User: The target is the RlpA-like protein double-psi beta-barrel domain-containing protein from Steinernema hermaphroditum.

Target sequence: MFRPLLFVLAIAASTLTAFEFGEEYDGDFTYYDNSGYGACGSEINAAEEDLVAVSASFWTSDNTNNDPLCENVCVEVSYNGNSITVPVKDKCPSCEKQHLDLSKSAFEQLADIDVGHVYGAKWSFQRC

Starting antibody Fv, numbered sequentially along each chain: VH: EVQLVESGGGLVQPGGSLRLSCAASGFTFSSYSMVWVRQAPGKGLEWVAFISSDGDDKYYADTMKGRFTISRDNSKNTLYLQMNSLRAEDTAVYYCTRISGPDEPTSVWGQGTLVTVSS VL: DIQMTQSPSSLSASVGDRVTITCSASSSVRHVYWYQQKPGKSPKPWIYRTSKLASGVPSRFSGSGSGTDFTLTISSLQPEDFATYYCQHDQDFPFTFGQGTKVEIK

Structure prediction before any mutation:
């Protein structure tokens, strides 16, 4: 007596994000040093904490505090043989997709602060 | 030499329509987000609209929503502003601007085009 | 929307004076941008990312600030500095401008 096996196809709903982990950008970076609440809702001090603001084009949630970018998402940035990994904490509406606005403390690990705007970097989204 | 040249301004009656164009040269237009800014005679600067480099994201000041449409044609290096249902308070010089981007730390401004909305 | 409030709206000063223009944002911003505009001309980028001088801007100009409070300072006012100065943020849409500060030479 054969019982029919019901195959329930669990289609995992893919998270609709505007970013992919591991996608490499040929990009540029600047810095900022303000303090206050970032787009992820946490209090930040960009003068002293490593963090990054990424282009508004990667943000998908109306409430940015709940955006997928705020949940264990980092950016790995490589420049001149040096590499850092910093958490996404903020949004940059004026940034093109390849442009990062790093905290001052993050920027200083890659380049002299007096440069201000660095070109020829590579970066990608990574899990922290 | 980076240049932005606006055109299409002129005299139009209230309720009329006008299309502004901005011809870009001397840079990779498709790599930059663009903005329209206006200035009424004797007044300050007012941000009007934004369009992303690929054209996918558009934002408008509240007073322009539903009346103005920003667009771009990257194959022609041209930015547009379609203005409908024009009002007297839309009278201004309209500037095409390239915001800072991958190769340039400062914005670039055109010379502006005058739109006059009058009976 | 983030409001940018400049102070003063206008000022009159003598050649050689130190001039300070303030710009207050209604909430924290990462950067402020300053523009110089002379009558009948397009605005010119003057200071970008709070403190960086645009190309060709004289070293007597400086910008500073963070959070909500920003300044443009002219250390020794010159006749060619007669203009209107605007601040702007790019923190969130719309990228609003301050109302402007007109600087007149006595």
């Amino acid at each position: 007596m054969f019982r029919p096996l019901l195959f329930v196809l669990a289609i995992a709903a893919s998270t609709l994000t505007a970013f992919e982990f591991g996608e490499e950008y040929d990009g540029d970076f600047t810095y900022y040093d303000n303090s206050g609440y970032g787009a992820c809702g946490s209090e930040i001090n960009a003068a002293e904490e490593d963090l990054v603001a990424v282009s508004a084009s990667f943000w998908t949630s109306d409430n940015t505090n709940n955006d997928p970018l705020c949940e264990n998402v980092c950016v790995e940035v490589s420049y001149n043989g040096n590499s850092i990994t910093v958490p996404v904490k903020d949004k940059c509406p004026s940034c093109e997709k390849q442009h990062l606005d790093l905290s001052k403390s993050a920027f200083e690990q890659l380049a002299d602060i007096d440069v201000g705007h660095v070109y020829g970097a590579k970066w990608s989204f990574q899990r922290c | 030499e980076v240049q932005l040249v606006e055109s299409g301004g002129g005299l139009v009656q209230p309720g009329g329509s006008l299309r502004l164009s901005c011809a870009a040269s001397g840079f990779t237009f498709s790599s930059y987000s663009m903005v329209w800014v206006r200035q009424a005679p004797g007044k300050g600067l007012e941000w009007v609209a934004f369009i992303s480099s690929d054209g996918d994201d558009k934002y408008y000041a509240d007073t322009m929503k539903g009346r103005f449409t920003i667009s771009r044609d990257n194959s022609k290096n041209t930015l547009y502003l379609q203005m409908n249902s024009l009002r007297a308070e839309d009278t201004a010089v309209y500037y095409c601007t390239r915001i800072s981007g991958p190769d340039e730390p400062t914005s670039v401004w055109g010379q502006g085009t005058l739109v006059t909305v009058s009976s | 929307d983030i409001q940018m409030t400049q102070s003063p709206s206008s000022l009159s000063a003598s050649v050689g004076d130190r001039v300070t223009i303030t710009c207050s944002a209604s909430s924290s911003v990462r950067h402020v941008y300053w523009y110089q505009q002379k009558p009948g001309k397009s605005p010119k980028p003057w200071i970008y990312r709070t403190s960086k001088l645009a190309s060709g801007v004289p070293s007597r100009f400086s910008g500073s600030g963070s959070g909500t409070d920003f300044t443009l300072t002219i250390s020794s006012l010159q006749p060619e500095d007669f203009a209107t100065y605007y601040c702007q943020h790019d923190q969130d849409f719309p990228f609003t401008f301050g109302q402007g500060t007109k600087v007149e030479i006595k």

Expert: All the structures and binding effects discussed here are predicted by computer, not measured in a laboratory.

User: Would light-chain S28T strengthen the antibody's grip on the target?

Expert: No, it weakens the predicted grip. Ser28, in CDR-L1, hydrogen-bonds to target Asn34 and the backbone of Ser35, whereas threonine only grazes them. The hydroxyl remains, but the added methyl may keep it from lining up.

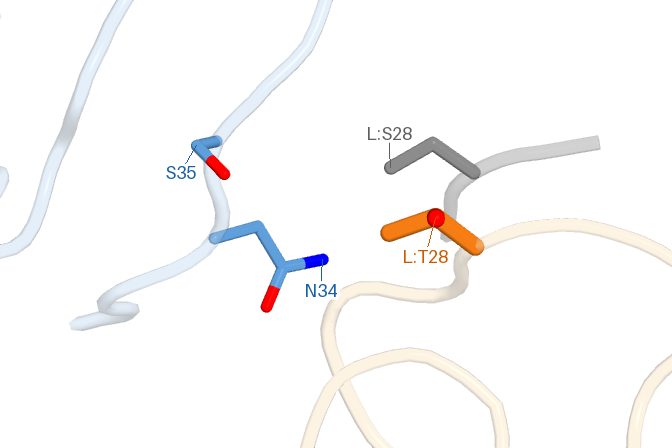
Light-chain S28T beside target Asn34 and Ser35, with the old side chain gray, the new one orange and target residues blue. Only one of the repeated predictions is pictured each time, with dashes for its possible hydrogen bonds; the description keeps to bonds found in a majority of the models.

User: Gain, loss or no change from heavy-chain S31N?

Expert: Essentially no change is predicted, so serine stays. Either residue at this CDR-H1 position merely brushes target Glu96.

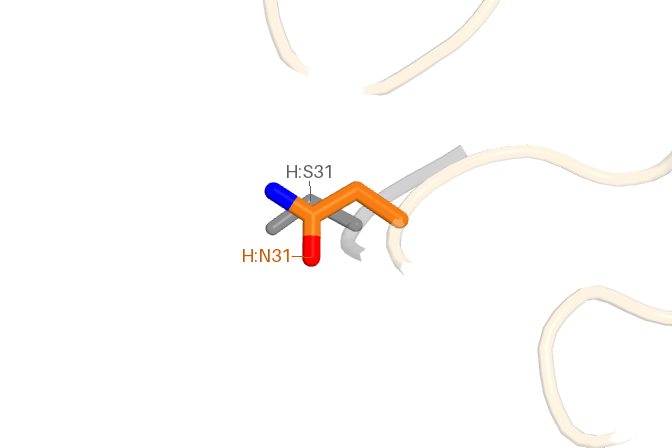
Heavy-chain S31N, with no target residue close enough to draw.

User: Would heavy-chain S53N tighten or loosen the grip?

Expert: Loosen it, by prediction. Ser53, in CDR-H2, hydrogen-bonds to target Glu96. Asparagine rests against that glutamate without the bond, and the pose shifts, suggesting that a short hydroxyl fits the carboxylate better than a longer amide.

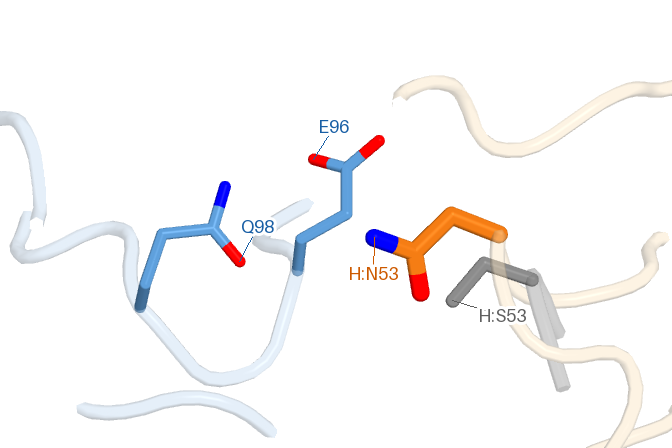
Heavy-chain S53N with target Glu96 and Gln98.

User: Would heavy-chain Y32H strengthen binding?

Expert: Yes, it strengthens predicted binding, and this mutant becomes the running best. The contacts do not explain why: both rings at this CDR-H1 position only skim target Glu96, and light-chain Arg49 loses its hydrogen bond to target Thr30.

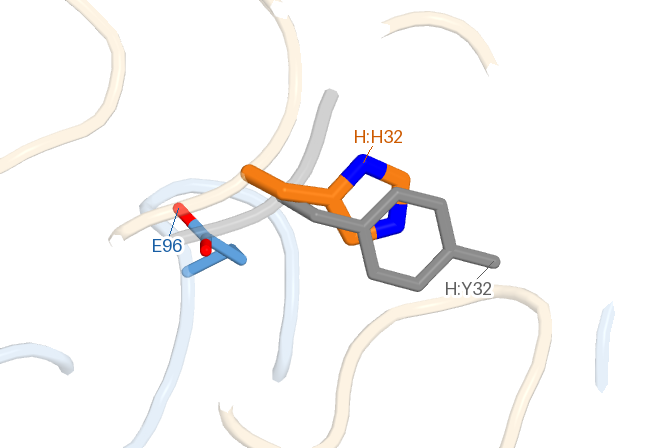
Heavy-chain Y32H with target Glu96.

User: Gain, loss or no change from adding light-chain S51N?

Expert: No real change in the prediction, so the edit is left out. Neither residue at this CDR-L2 position steadily touches the target. Elsewhere, heavy-chain Asp57 gains a hydrogen bond to target Ser57, but heavy-chain Asp103 nears the like-charged target Asp28, and light-chain Val29 and His31 lose contacts. These effects may cancel.

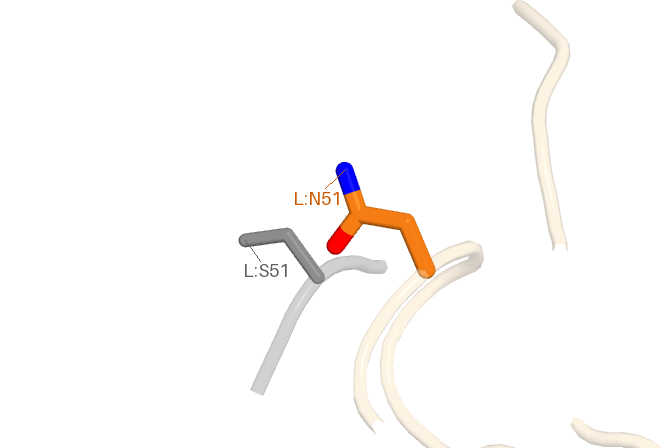
Light-chain S51N, with no target residue near enough to show.

User: Would heavy-chain S33R tighten or loosen the hold?

Expert: Loosen it greatly, as modelled. Ser33, in CDR-H1, hydrogen-bonds to target Glu96 through both backbone and side chain. Arginine instead forms a salt bridge with Glu96 and bonds to the target backbone from Pro93 to Cys95, while heavy-chain Ile99 comes off target Ser94. Its bulk may disturb a close fit that the new bonds cannot replace.

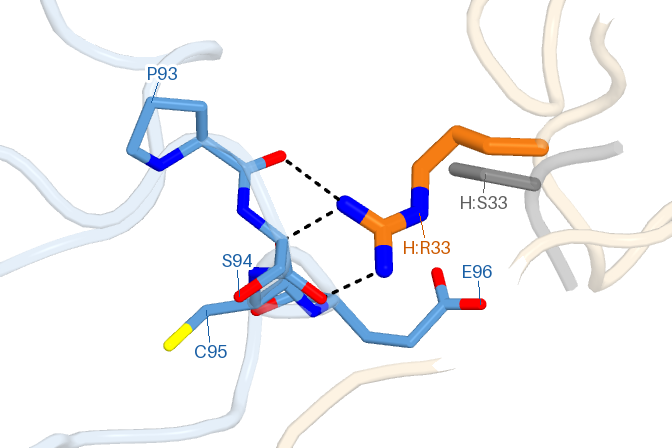
Heavy-chain S33R with target Pro93, Ser94, Cys95 and Glu96.

User: Would heavy-chain I99G strengthen the grip?

Expert: No, the computed grip weakens. Ile99, in CDR-H3, lies against target Ser94. Glycine keeps no steady contact and probably leaves a gap.

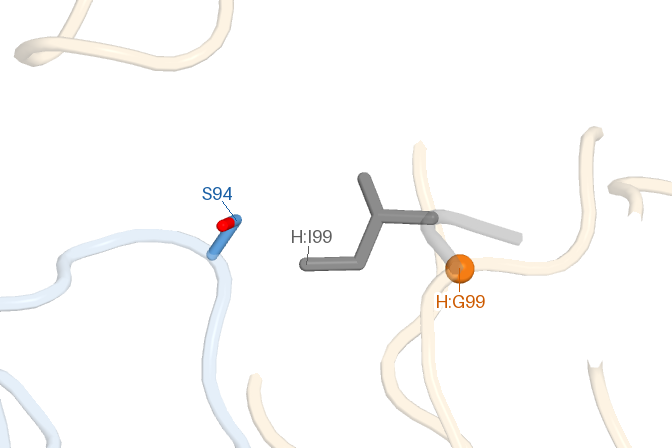
Heavy-chain I99G with target Ser94.

User: Gain, loss or no change from light-chain Q91Y?

Expert: A predicted loss. Gln91, in CDR-L3, lightly touches target Asp90 and Pro93. Tyrosine also reaches target Tyr37, Gly38, Ala39 and Lys91, but settles firmly on none. Light-chain Arg49 gains a bond to the target backbone, while light-chain His31 loses its bond to target Asp101 and light-chain Phe95 leaves target Ser94. The ring may unsettle its neighbours.

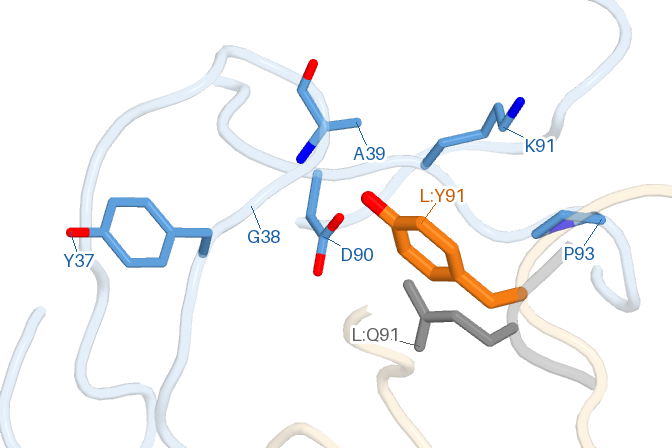
Light-chain Q91Y with target Tyr37, Gly38, Ala39, Asp90, Lys91 and Pro93.

User: Would light-chain D90S tighten or loosen the grip?

Expert: It is predicted to loosen it sharply. This CDR-L3 aspartate sits against target Ser94 and hydrogen-bonds to it. Serine, probably too short, makes only glancing contact with target Pro93 and Ser94. New salt bridges, from heavy-chain Asp54 to target Lys97 and light-chain Arg30 to target Asp90, do not compensate.

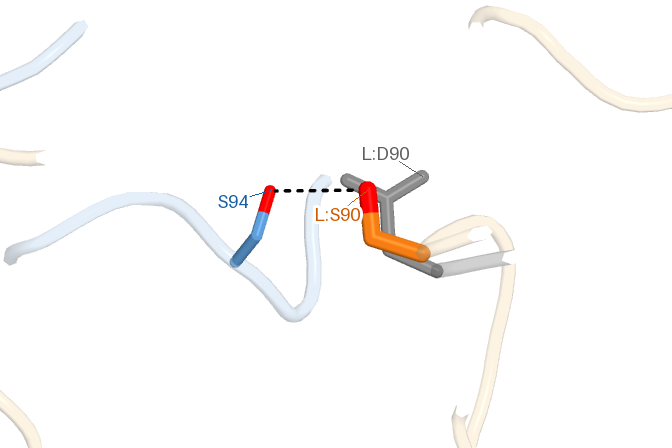
Light-chain D90S with target Ser94.

User: Would light-chain D90P strengthen binding?

Expert: No, expected binding is much weaker. Proline still meets target Ser94, but its side chain cannot hydrogen-bond, so contact alone seems insufficient. Heavy-chain Ile99 also loses its hold on Ser94, although the backbone of heavy-chain Pro102 gains a bond to target Tyr119.

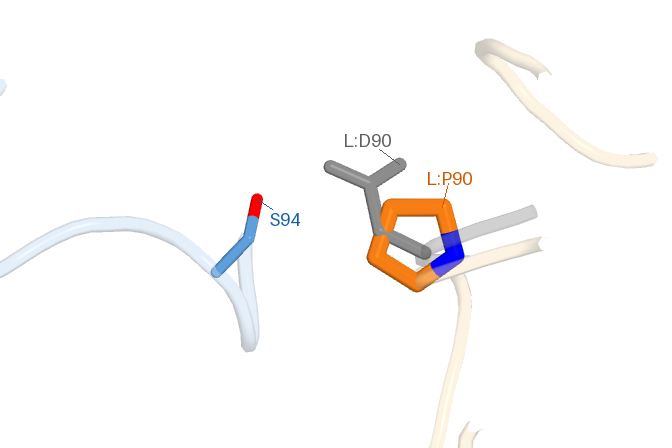
Light-chain D90P with target Ser94.

User: Gain, loss or no change from heavy-chain G101Y?

Expert: A large predicted loss. Gly101, in CDR-H3, just brushes target His117. Tyrosine leans on target His99, the pose shifts, and both the heavy-chain Ile99 contact with target Ser94 and the light-chain His31 bond to target Asp101 disappear. The loop may need glycine's small size or flexibility.

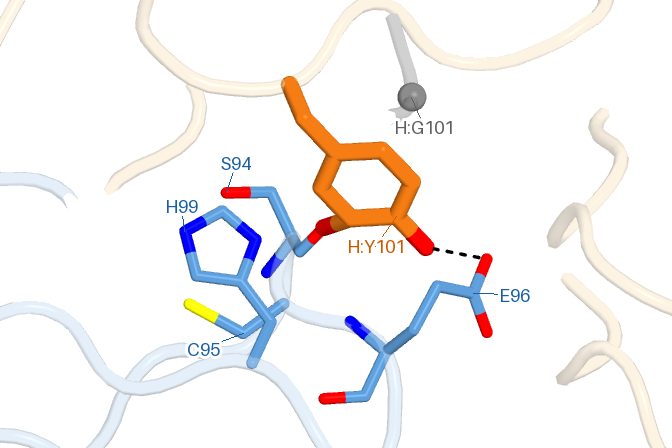
Heavy-chain G101Y with target Ser94, Cys95, Glu96 and His99, the old binder overlaid on the new pose.

User: Would light-chain D90E tighten or loosen the hold?

Expert: Loosen it greatly, by prediction. Glutamate keeps aspartate's charge, its packing and its hydrogen bond to target Ser94, though light-chain His31 loses its bond to target Asp101. The contacts hardly explain so large a drop; perhaps the extra methylene strains the fit.

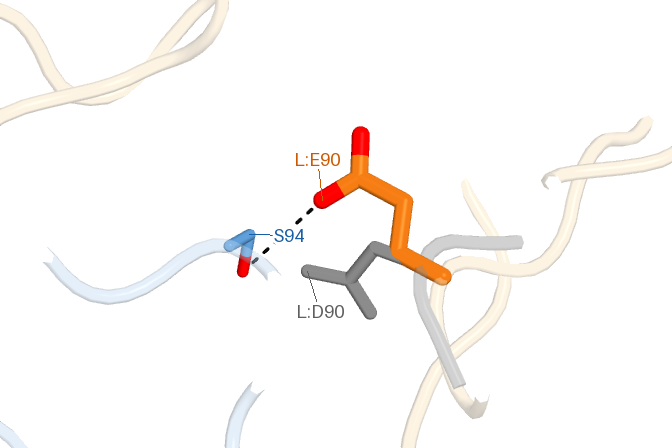
Light-chain D90E with target Ser94.

User: Would light-chain D90K strengthen the grip?

Expert: No, the modelled grip is far weaker. Lysine reverses the charge and touches target Ser94 without the hydrogen bond. Light-chain His31 again loses target Asp101, while heavy-chain Pro102 gains contacts with target Asp28 and Tyr119. Together, the serine, proline, glutamate and lysine mutants suggest that this position needs a carboxylate at exactly aspartate's reach.

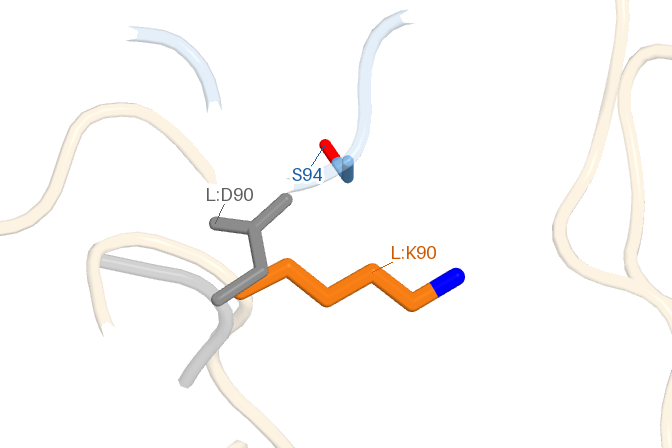
Light-chain D90K with target Ser94.

User: Gain, loss or no change from heavy-chain P102R?

Expert: A computed loss. Pro102, in CDR-H3, grazes target Asp28, Glu96, Gln98, His117 and Tyr119. Arginine grazes all but Glu96 and forms no salt bridge. The contacts say little here, but proline's rigidity may help shape the loop.

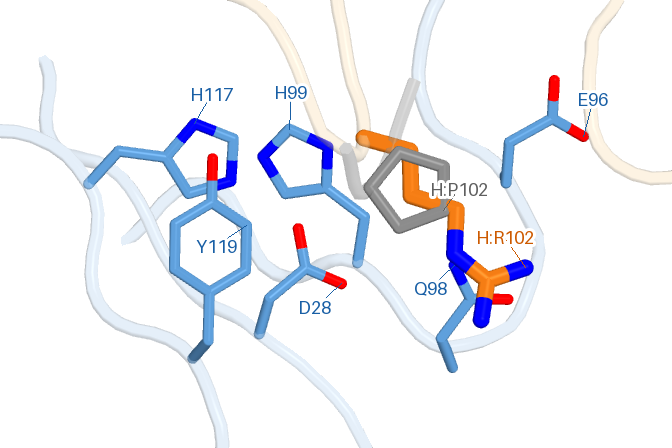
Heavy-chain P102R with target Asp28, Glu96, Gln98, His99, His117 and Tyr119.

User: Would heavy-chain D103S tighten or loosen the grip?

Expert: Tighten it, as modelled, and the edit joins Y32H in the running best. Asp103, in CDR-H3, scarcely reaches target Tyr119. Serine nestles against target Glu96 and His99, hydrogen-bonding to the Glu96 backbone and to His99, which heavy-chain Pro102 now also meets. Light-chain Val29 and His31 lose contacts, yet the mutant comes out ahead. A small neutral residue may be easier to place near the target's acidic Asp28 and Glu96.

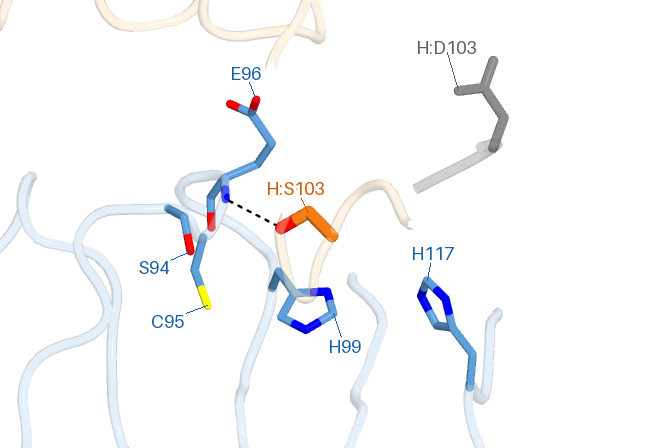
Heavy-chain D103S with target Ser94, Cys95, Glu96, His99 and His117, the old binder overlaid on the new pose.

User: Would heavy-chain P105D strengthen binding?

Expert: Yes, predicted binding strengthens, making this mutant the running best. Pro105, in CDR-H3, has no steady target contact, whereas aspartate presses against target His117 and hydrogen-bonds to it, a natural pairing of carboxylate and imidazole. The pose also shifts: heavy-chain Pro102 moves from target Cys92, Ser94 and Cys95 to Glu96 and Gln98, and light-chain Ser28 regains its bond to target Asn34. Both the new bond and the rearrangement may contribute.

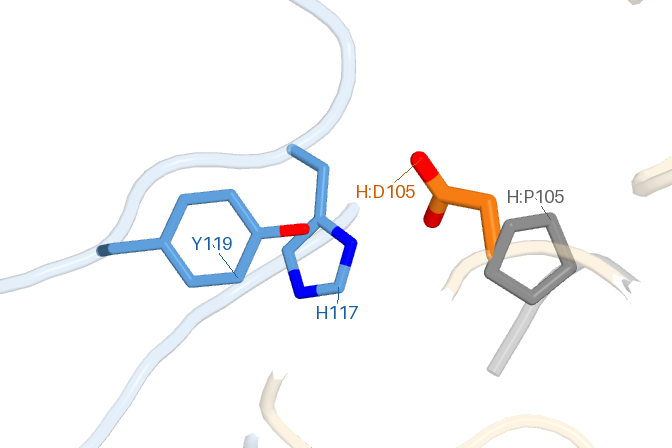
Heavy-chain P105D with target His117 and Tyr119.

User: Which design is best overall?

Expert: The mutant carrying heavy-chain Y32H, D103S and P105D. It is predicted to bind far better than the start, and its interface is modelled with confidence.

Its sequence: VH: EVQLVESGGGLVQPGGSLRLSCAASGFTFSSHSMVWVRQAPGKGLEWVAFISSDGDDKYYADTMKGRFTISRDNSKNTLYLQMNSLRAEDTAVYYCTRISGPSEDTSVWGQGTLVTVSS VL: DIQMTQSPSSLSASVGDRVTITCSASSSVRHVYWYQQKPGKSPKPWIYRTSKLASGVPSRFSGSGSGTDFTLTISSLQPEDFATYYCQHDQDFPFTFGQGTKVEIK

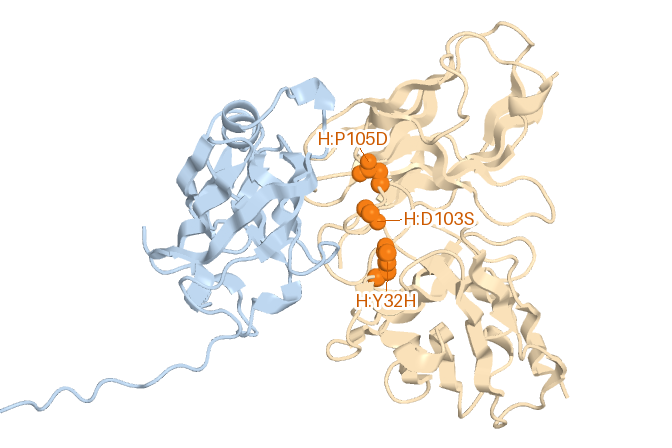
The whole final complex, with the target pale blue, the binder pale orange and side chains that differ from the start as orange spheres.

User: What does this target want from a binder?

Expert: The predictions favor a close fit around the target loop from Pro93 to Glu96. Target Ser94 takes a hydrogen bond from light-chain Asp90 and packing from heavy-chain Ile99. The rings of light-chain Phe93 and Phe95 cover target Pro93, and the small hydroxyls of heavy-chain Ser33 and Ser53 hold target Glu96.

Alongside, light-chain Ser28 bonds to target Asn34 and Ser35. Light-chain Arg30 and His31 engage target Tyr32 and Asp101, and light-chain Asp92 pairs with target Lys91, though no edit tests those three or the phenylalanines.

On the heavy chain, the predictions favor keeping Gly101 and Pro102, with aspartate at 105 for target His117, histidine at 32 for unclear reasons, and serine at 103. That serine's bonds do not persist in the final complex, so shedding the charge may be what matters.

They disfavor replacing light-chain Asp90, even with glutamate, enlarging the serines that bond to target Glu96 and Asn34, removing the heavy-chain Ile99 side chain, and putting tyrosine at heavy-chain 101 or light-chain 91.